Target, the protein component of ribonuclease P from Eubacteriales: MNKAYRLRKNREFQYVYRRGKSSATAHMVLIVAKRRDKGIKIGFSISKKIGCAVVRNRIKRQMREAVRVEIPRIKPGHTLIFVARAPITKMNFGGLQKDMVYLMKRTKVWMEEP

Starting binder, a nanobody: QVQLQESGGGSVQAGGSLTLSCAASGYTYSIWAMGWFRQAPGKENEGVAAIFLEIPFTTYADSVKGRFTISRDNAKDTVYLRMNSLKPEDTAIYYCASFSAGTVGTGKPDYWGQGTQVTVSS

Predicted starting complex, target first:
């Protein structure tokens, strides 16, 4: 995933947690908030209870790759945070990507055409 | 199908401390956040504190910041509200509440406990 799309600052995470709209599956939560500009920022929250650092880094890489190919279909002017839930450790890549697309549709940040 | 059970309420003099606990049971994996609301006589219900179970985020009402601490037991579906430096205006019925991810942004909990009385005398 291009570094320009990465949400990095804790203050920005806290803003989305406080103000965002959310939807969930058994495996993850998507929280979305509108931005003041037309950019797209994507963040991931994977708590230590999910697993050790190796497991958490694997999940983060999978989530980044799954969302990367969908970025053209994300409505501009939104910040997205994907929060891992414990059952995510047992998902394959295809299932993970399907959950992400489903959640983007439910939170109304999915575009049928780029 | 979430049940919430509060405990730890009671009477204390101003400046004292109490710790409330709330145990969740039933369909608890649906819980995204848990928190405390309070209702004083003649006043509207107000949010006191909340803790999110899957992200590192807590919130507090301005009136309790620095005095109250919300925390959770990592192994159990139990949250705690440690109340220090209590004042008479903290007197209220305190309710535990839980939110799903779909409701947390609305401020309206999915489930409520029965409430526990906290009385702070001057």
């Amino acid at each position: 995933m291009n570094k320009a799309y990465r949400l990095r600052k804790n203050r920005e995470f806290q803003y989305v947690y406080r103000r965002g709209k959310s939807s969930a599956t058994a495996h993850m939560v998507l929280i979305v908030a509108k931005r003041r500009d037309k950019g797209i920022k994507i963040g991931f929250s994977i708590s230590k209870k999910i697993g050790c650092a190796v497991v958490r880094n694997r999940i983060k890489r999978q989530m980044r790759e799954a969302v990367r190919v969908e970025i053209p279909r994300i409505k501009p002017g939104h910040t997205l945070i994907f929060v891992a839930r414990a059952p995510i450790t047992k998902m394959n890549f295809g299932g993970l990507q399907k959950d992400m697309v489903y959640l983007m549709k439910r939170t109304k940040v999915w575009m049928e055409e780029p | 199908q979430v049940q919430l059970q509060e405990s730890g309420g009671g009477s204390v003099q101003a400046g004292g401390s109490l710790t409330l606990s709330c145990a969740a049971s039933g369909y608890t994996y649906s819980i995204w956040a848990m928190g405390w609301f309070r209702q004083a006589p003649g006043k509207e219900n107000e949010g006191v504190a909340a803790i999110f179970l899957e992200i590192p985020f807590t919130t507090y009402a301005d009136s309790v910041k620095g005095r109250f601490t919300i925390s959770r037991d990592n192994a159990k579906d139990t949250v705690y509200l440690r109340m220090n430096s209590l004042k008479p205006e903290d007197t209220a019925i305190y309710y535990c509440a839980s939110f799903s991810a779909g409701t947390v942004g609305t401020g309206k909990p999915d489930y409520w406990g029965q409430g526990t009385q906290v009385t702070v005398s001057s």

The target site spans helices (Gln14, Tyr17, Arg18, Lys49, Arg106), strands (Ser22 to Thr25, Val29, Ile31, Ser45, Val83, Ala84) and loops (Ser47, Arg85). Numbering is sequential along each chain, without an antibody scheme. Every structure and outcome here is computed, and none is confirmed by experiment.

All mutations are in the binder. Each variant is built on and compared with the working design, the best so far. Initially this is the starting nanobody, which has no reliable placement on the target.

## Variant 1

Problem: True or false: Ile55Phe with Phe57Trp would boost affinity for the target.

Solution: False; predicted affinity goes down, and both are dropped. These CDR2 side chains grow bulkier, but neither design docks convincingly, so contacts cannot explain the loss.

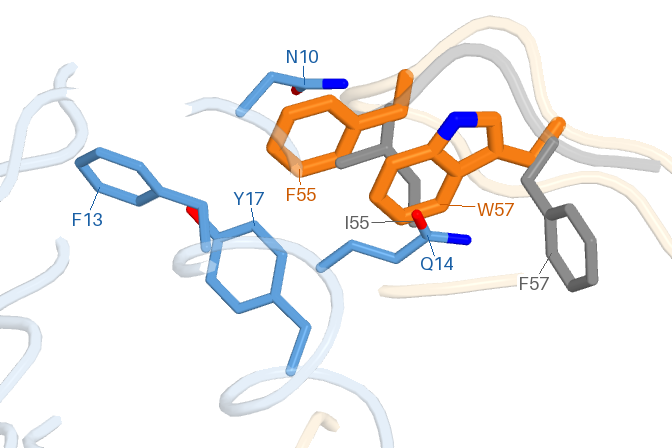
Ile55Phe and Phe57Trp near target Phe13, Gln14 and Tyr17, with the old binder laid onto the new pose, old side chains gray, new ones orange and target residues blue. Here and below, any dashes link polar atoms that lie close in one sampled model; some don't hold up in repeat predictions, and the text doesn't count them.

## Variant 2

Problem: Would Glu54Ser be a gain or a loss for binding?

Solution: A predicted loss, so Glu54 stays. Removing a negative charge from CDR2 may weaken attraction to this basic target, though neither design has a dependable pose to show it.

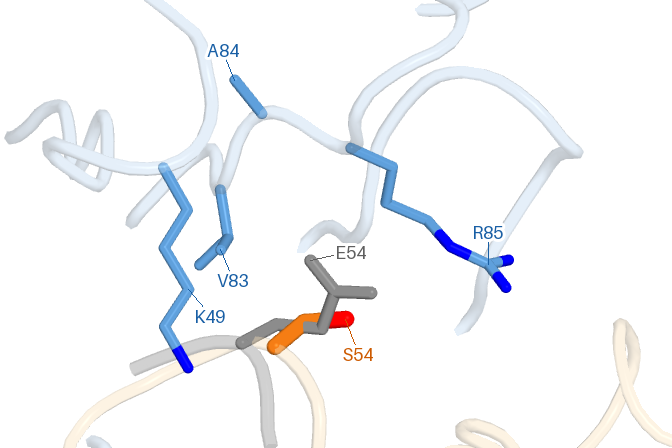
Glu54Ser with target Lys49, Val83, Ala84 and Arg85.

## Variant 3

Problem: Does the Tyr29Ala, Ser30Asp variant bind more tightly than the working design?

Solution: Yes, more tightly in the model, and both CDR1 mutations carry forward. A credible pose emerges, with a backbone hydrogen bond from Ala29 to target Arg85, which Asp30 just grazes. Less bulk and an added negative charge may ease the approach to that arginine, but their contributions cannot be separated.

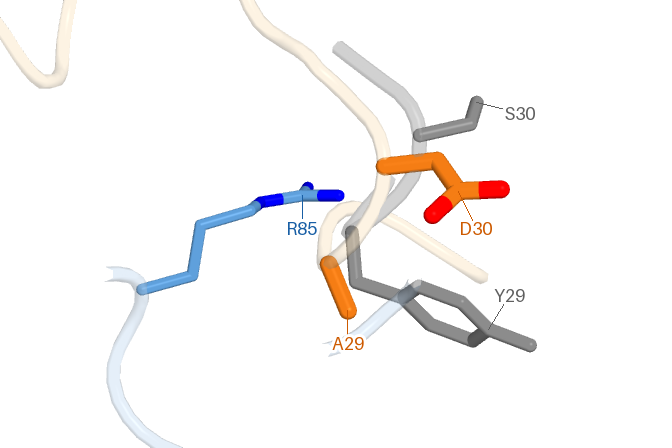
Tyr29Ala and Ser30Asp with target Arg85.

## Variant 4

Problem: Predict the effect of Phe52Tyr, Ala101Leu and Gly105Arg on complex formation.

Solution: Complex formation is predicted to be favoured, and all three are kept. In CDR3, position 101 trades a backbone hydrogen bond to target Ser22 for hydrophobic contact with Ala24. Position 105, previously unengaged, now hydrogen-bonds to the target backbone at Tyr17, Arg18 and Gly20. Position 52 in CDR2 stays uninvolved. The new contacts may outweigh a lost salt bridge between binder Glu54 and target Arg85.

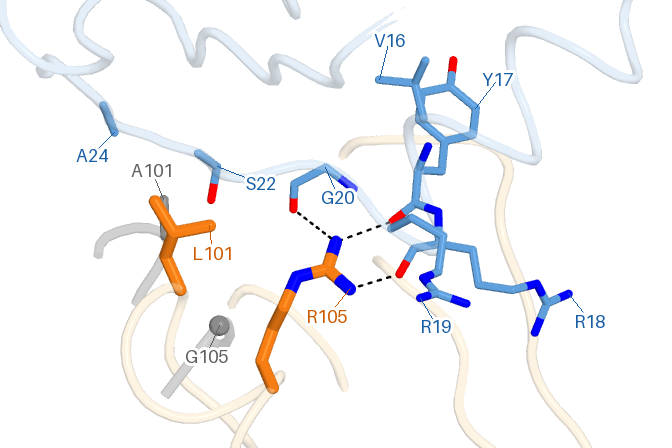
Ala101Leu and Gly105Arg with target Tyr17, Arg18, Gly20, Ser22 and Ala24.

## Variant 5

Problem: Would the Trp32Tyr, Leu101Tyr variant outcompete the working design?

Solution: No, it is expected to lose heavily and is discarded. Binder Trp32, in CDR1, rests on target Val29, and Leu101 on Ala24. With tyrosines there, the pose becomes unreliable. Polar-tipped rings may suit these nonpolar spots poorly, though either mutation could be responsible.

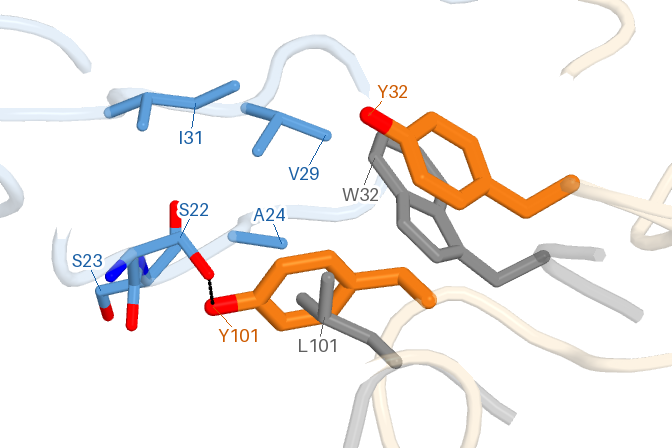
Trp32Tyr and Leu101Tyr with target Ala24, Val29 and Ile31.

## Variant 6

Problem: True or false: Phe57Ser would raise affinity.

Solution: False; computed affinity falls sharply, so Phe57 stays. Its ring lies against target Tyr17 and Arg18, whose flat groups make good aromatic partners. Serine probably cannot cover that surface, and no convincing pose remains.

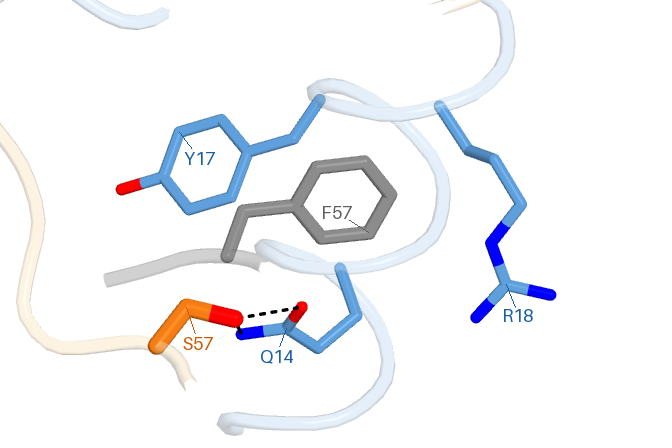
Phe57Ser with target Gln14, Tyr17 and Arg18.

## Variant 7

Problem: Would Trp32Val, Leu53Lys and Ile55Asn together help or hurt binding?

Solution: They hurt greatly in the model, and none is kept. In the working design, Trp32 meets target Val29, Leu53 brushes Lys49, and Ile55 nestles against Tyr17 and Val83. The variant has no dependable placement. Lost hydrophobic surface and a new positive charge near target Lys49 could both contribute.

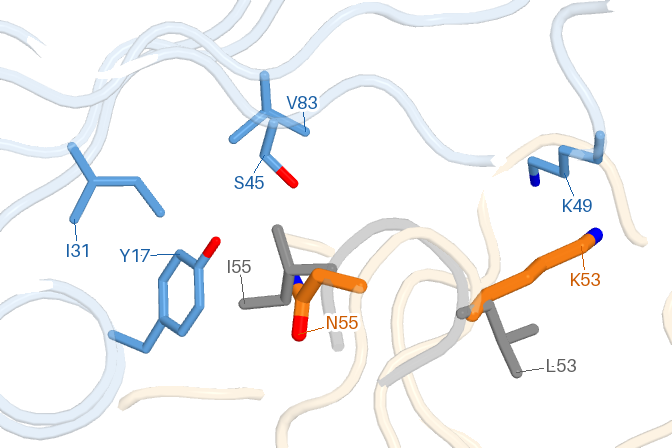
Leu53Lys and Ile55Asn with target Tyr17, Lys49 and Val83, the variant laid onto the earlier pose.

## Variant 8

Problem: Do Leu53Met, Pro56Ala and Phe57Leu give tighter binding?

Solution: No, predicted binding is far weaker, and the set is dropped. Binder Pro56 leans on target Tyr17 and makes a backbone hydrogen bond to Gln14. Alanine may loosen this turn, while leucine lacks Phe57's flat face, and Leu53 has only a glancing contact to lose. The pose turns uncertain, with no single cause isolated.

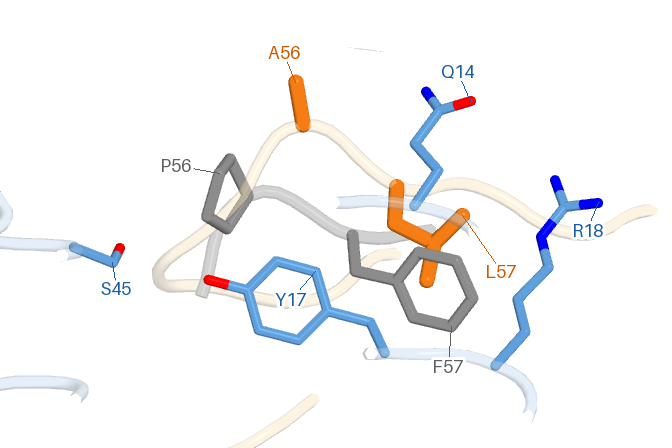
Pro56Ala and Phe57Leu with target Gln14, Tyr17 and Arg18.

## Variant 9

Problem: Predict how Phe57Trp alone affects complex formation.

Solution: The complex is predicted to be strongly disfavoured, so Phe57 remains. Tryptophan is also aromatic, yet the well-defined fit against target Tyr17 and Arg18 disappears. Taken with the serine result, this suggests that ring size and shape matter.

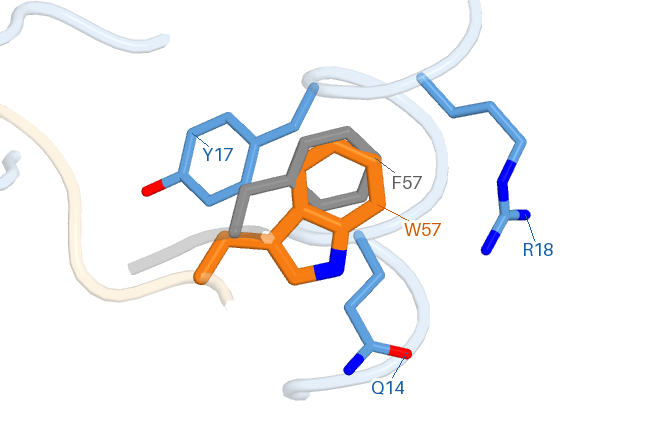
Phe57Trp with target Gln14, Tyr17 and Arg18.

## Variant 10

Problem: Would the Leu53Gln, Glu54Thr, Phe57Val variant beat the working design to the target?

Solution: No, it is expected to trail far behind and is set aside. It no longer docks reliably. Threonine cannot replace Glu54's salt bridge to target Lys49, valine removes the ring at 57, and glutamine makes the marginal position 53 polar. The first two seem likelier causes.

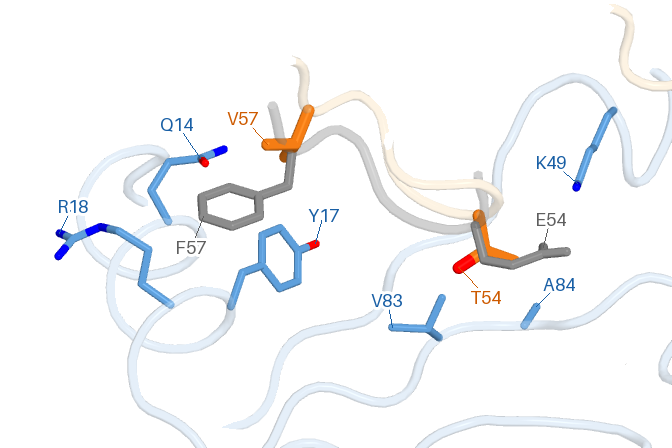
Glu54Thr and Phe57Val with target Tyr17, Arg18 and Lys49.

## Variant 11

Problem: True or false: Ala29Gln, Pro56Ala and Phe57Glu would boost affinity.

Solution: False; modelled affinity drops steeply, and none carries forward. Ala29 only skims target Arg85, whereas Pro56 and Phe57 both rest on Tyr17. Glutamate could in principle pair with target Arg18, but no trustworthy pose forms, perhaps because charge cannot replace that packing.

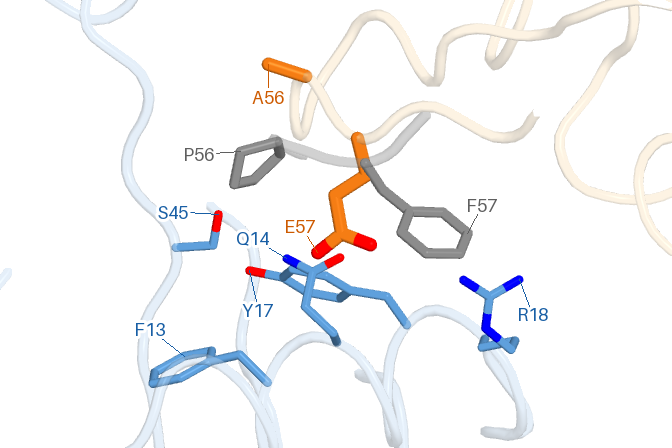
Pro56Ala and Phe57Glu with target Gln14, Tyr17 and Arg18, the variant laid onto the earlier pose.

## Variant 12

Problem: Are Ile55Tyr, Phe57Trp and Arg105Ser a gain or a loss?

Solution: A large predicted loss, so all are discarded. Bigger rings may crowd target Tyr17, and serine is probably too short for Arg105's hydrogen bonds to the target backbone. The placement becomes doubtful, as it does with Phe57Trp alone, so the other two cannot be judged.

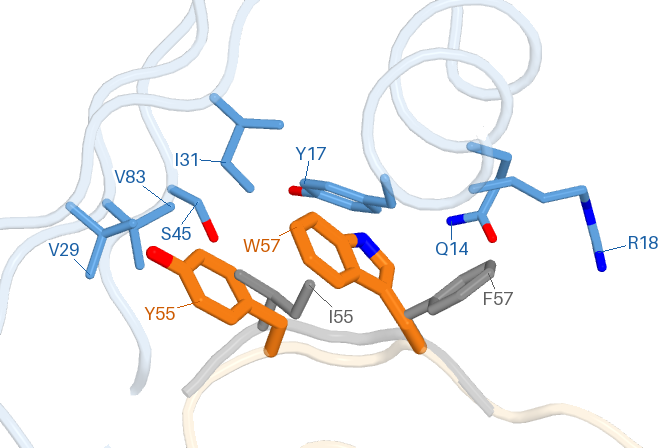
Ile55Tyr and Phe57Trp with target Tyr17, Arg18 and Val83, the variant laid onto the earlier pose.

## Variant 13

Problem: Does Met34Ile bind more tightly than the working design?

Solution: Yes, tighter binding is predicted, and Ile34 is kept. Neither side chain at this CDR1 position consistently reaches the target, so contacts do not explain the gain. The stiffer, branched isoleucine might steady the loop from within.

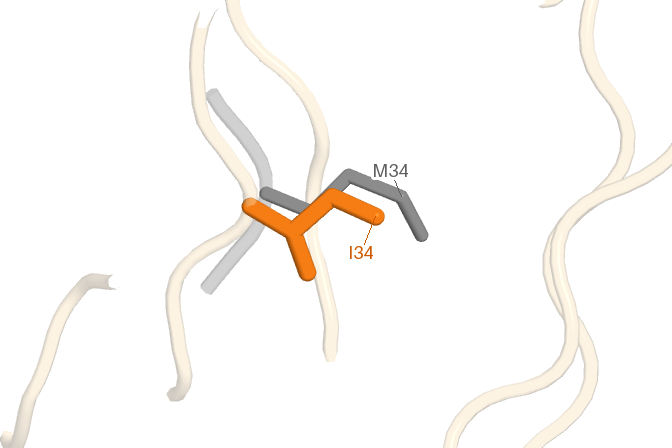
Met34Ile, with no target residue close enough to draw.

## Variant 14

Problem: Predict the effect of Phe99Leu, Ser100Leu and Thr103Ser on complex formation.

Solution: The complex is predicted to be strongly favoured, and all three carry forward. None of these CDR3 positions holds a lasting target contact, before or after. Elsewhere, binder Asp30 gains a salt bridge to target Arg85, Trp32 reaches Val83, and Glu54 settles against Lys49, while Arg105 loses its hydrogen bond to Gly20. Together the mutations may reshape CDR3 and reseat the binder.

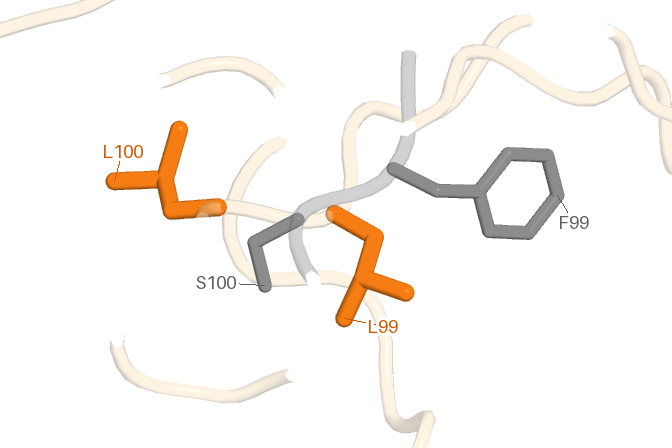
Phe99Leu and Ser100Leu, with no target residue close enough to draw.

## Variant 15

Problem: Would the Ile55Leu, Arg105Tyr variant outcompete the working design?

Solution: No, it is expected to lose by a wide margin and is dropped. Leu55 keeps isoleucine's contacts with target Tyr17 and Val83. Binder Arg105 by now lies along target Ser23 and Arg106, despite the like charge, whereas Tyr105 merely brushes Gly20.

Binder Trp32 trades target Val83 for Ile31, Glu54 loses its packing against Lys49, and Pro56 loses its hydrogen bond to Gln14, although Phe57 now touches that residue. Either mutation could drive this apparently poorer seating.

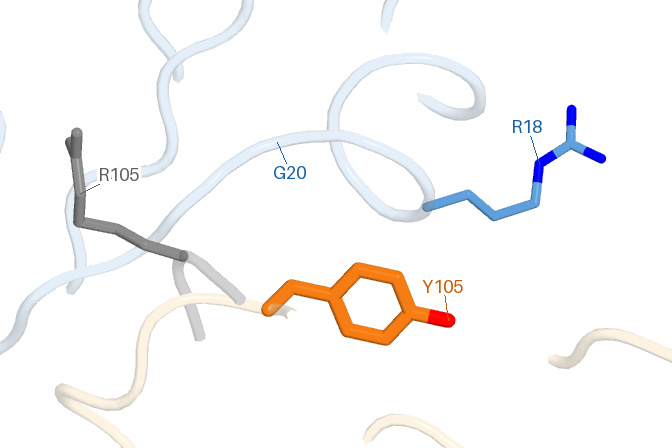
Arg105Tyr with target Arg18 and Gly20, the old binder laid onto the new pose.

## Variant 16

Problem: True or false: Asp30Ser, Leu101Ala and Arg105Gly would raise affinity.

Solution: False; predicted affinity falls sharply, and these reversions are not kept. Ser30 gives up the salt bridge to target Arg85. Ala101 still meets Arg85 but loses Ala24, and Gly105 just grazes Ser22 instead of covering Ser23 and Arg106. Binder Glu54 also stops packing against Arg85. The shorter side chains probably leave too little interface.

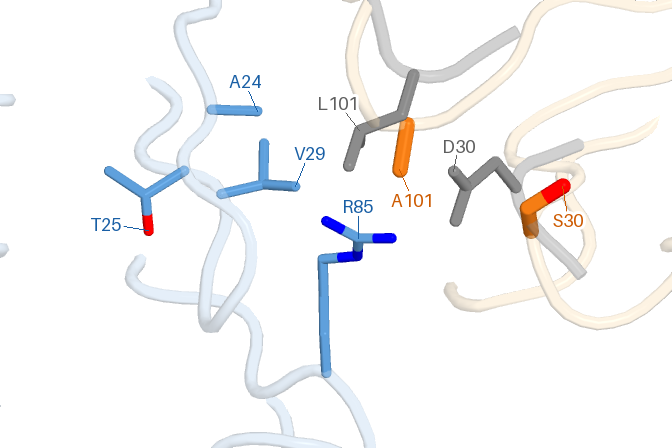
Asp30Ser and Leu101Ala with target Ala24, Val29 and Arg85.

## What the target wants

Variant 14 is the best overall, with a well-defined modelled interface and far better predicted binding than the start.

Its sequence: QVQLQESGGGSVQAGGSLTLSCAASGYTADIWAIGWFRQAPGKENEGVAAIYLEIPFTTYADSVKGRFTISRDNAKDTVYLRMNSLKPEDTAIYYCASLLLGSVRTGKPDYWGQGTQVTVSS

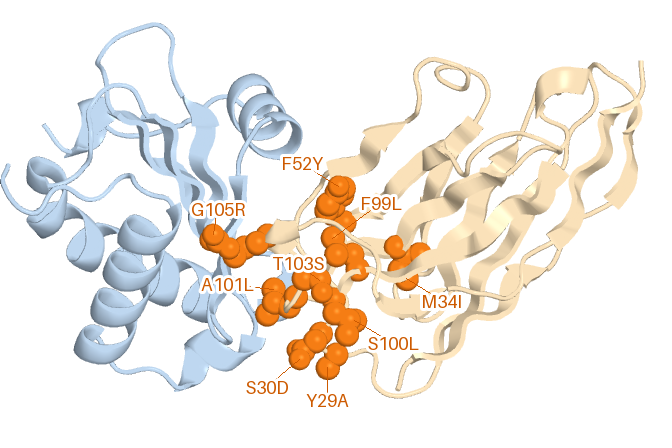
The whole final complex, target pale blue and binder pale orange, with side chains that differ from the start as orange spheres.

The predictions favour acidic binder residues facing the target's basic ones: Asp30 pairs with Arg85, and Glu54 with both Lys49 and Arg85. They also favour closely fitted hydrophobic side chains: Trp32 on target Val29 and Val83, Ile55 on Tyr17 and Val83, Pro56 on Tyr17 with a backbone hydrogen bond to Gln14, and Phe57 on Tyr17 and Arg18.

In CDR3, nonpolar Leu101 covers target Ala24 and Arg85, Val104 meets Ser22 and Ser23, and the long Arg105 reaches Ser23 and Arg106. Away from the interface, the models prefer Ile34 and the combination of Leu99, Leu100 and Ser103.

The clearest thing to avoid is replacing Phe57, where both a smaller and a larger side chain are predicted to be very costly. Removing Glu54's charge is also disfavoured. Changing positions 32, 55 and 56, or shortening 101 and 105, looks risky too, though that evidence comes only from combined mutations.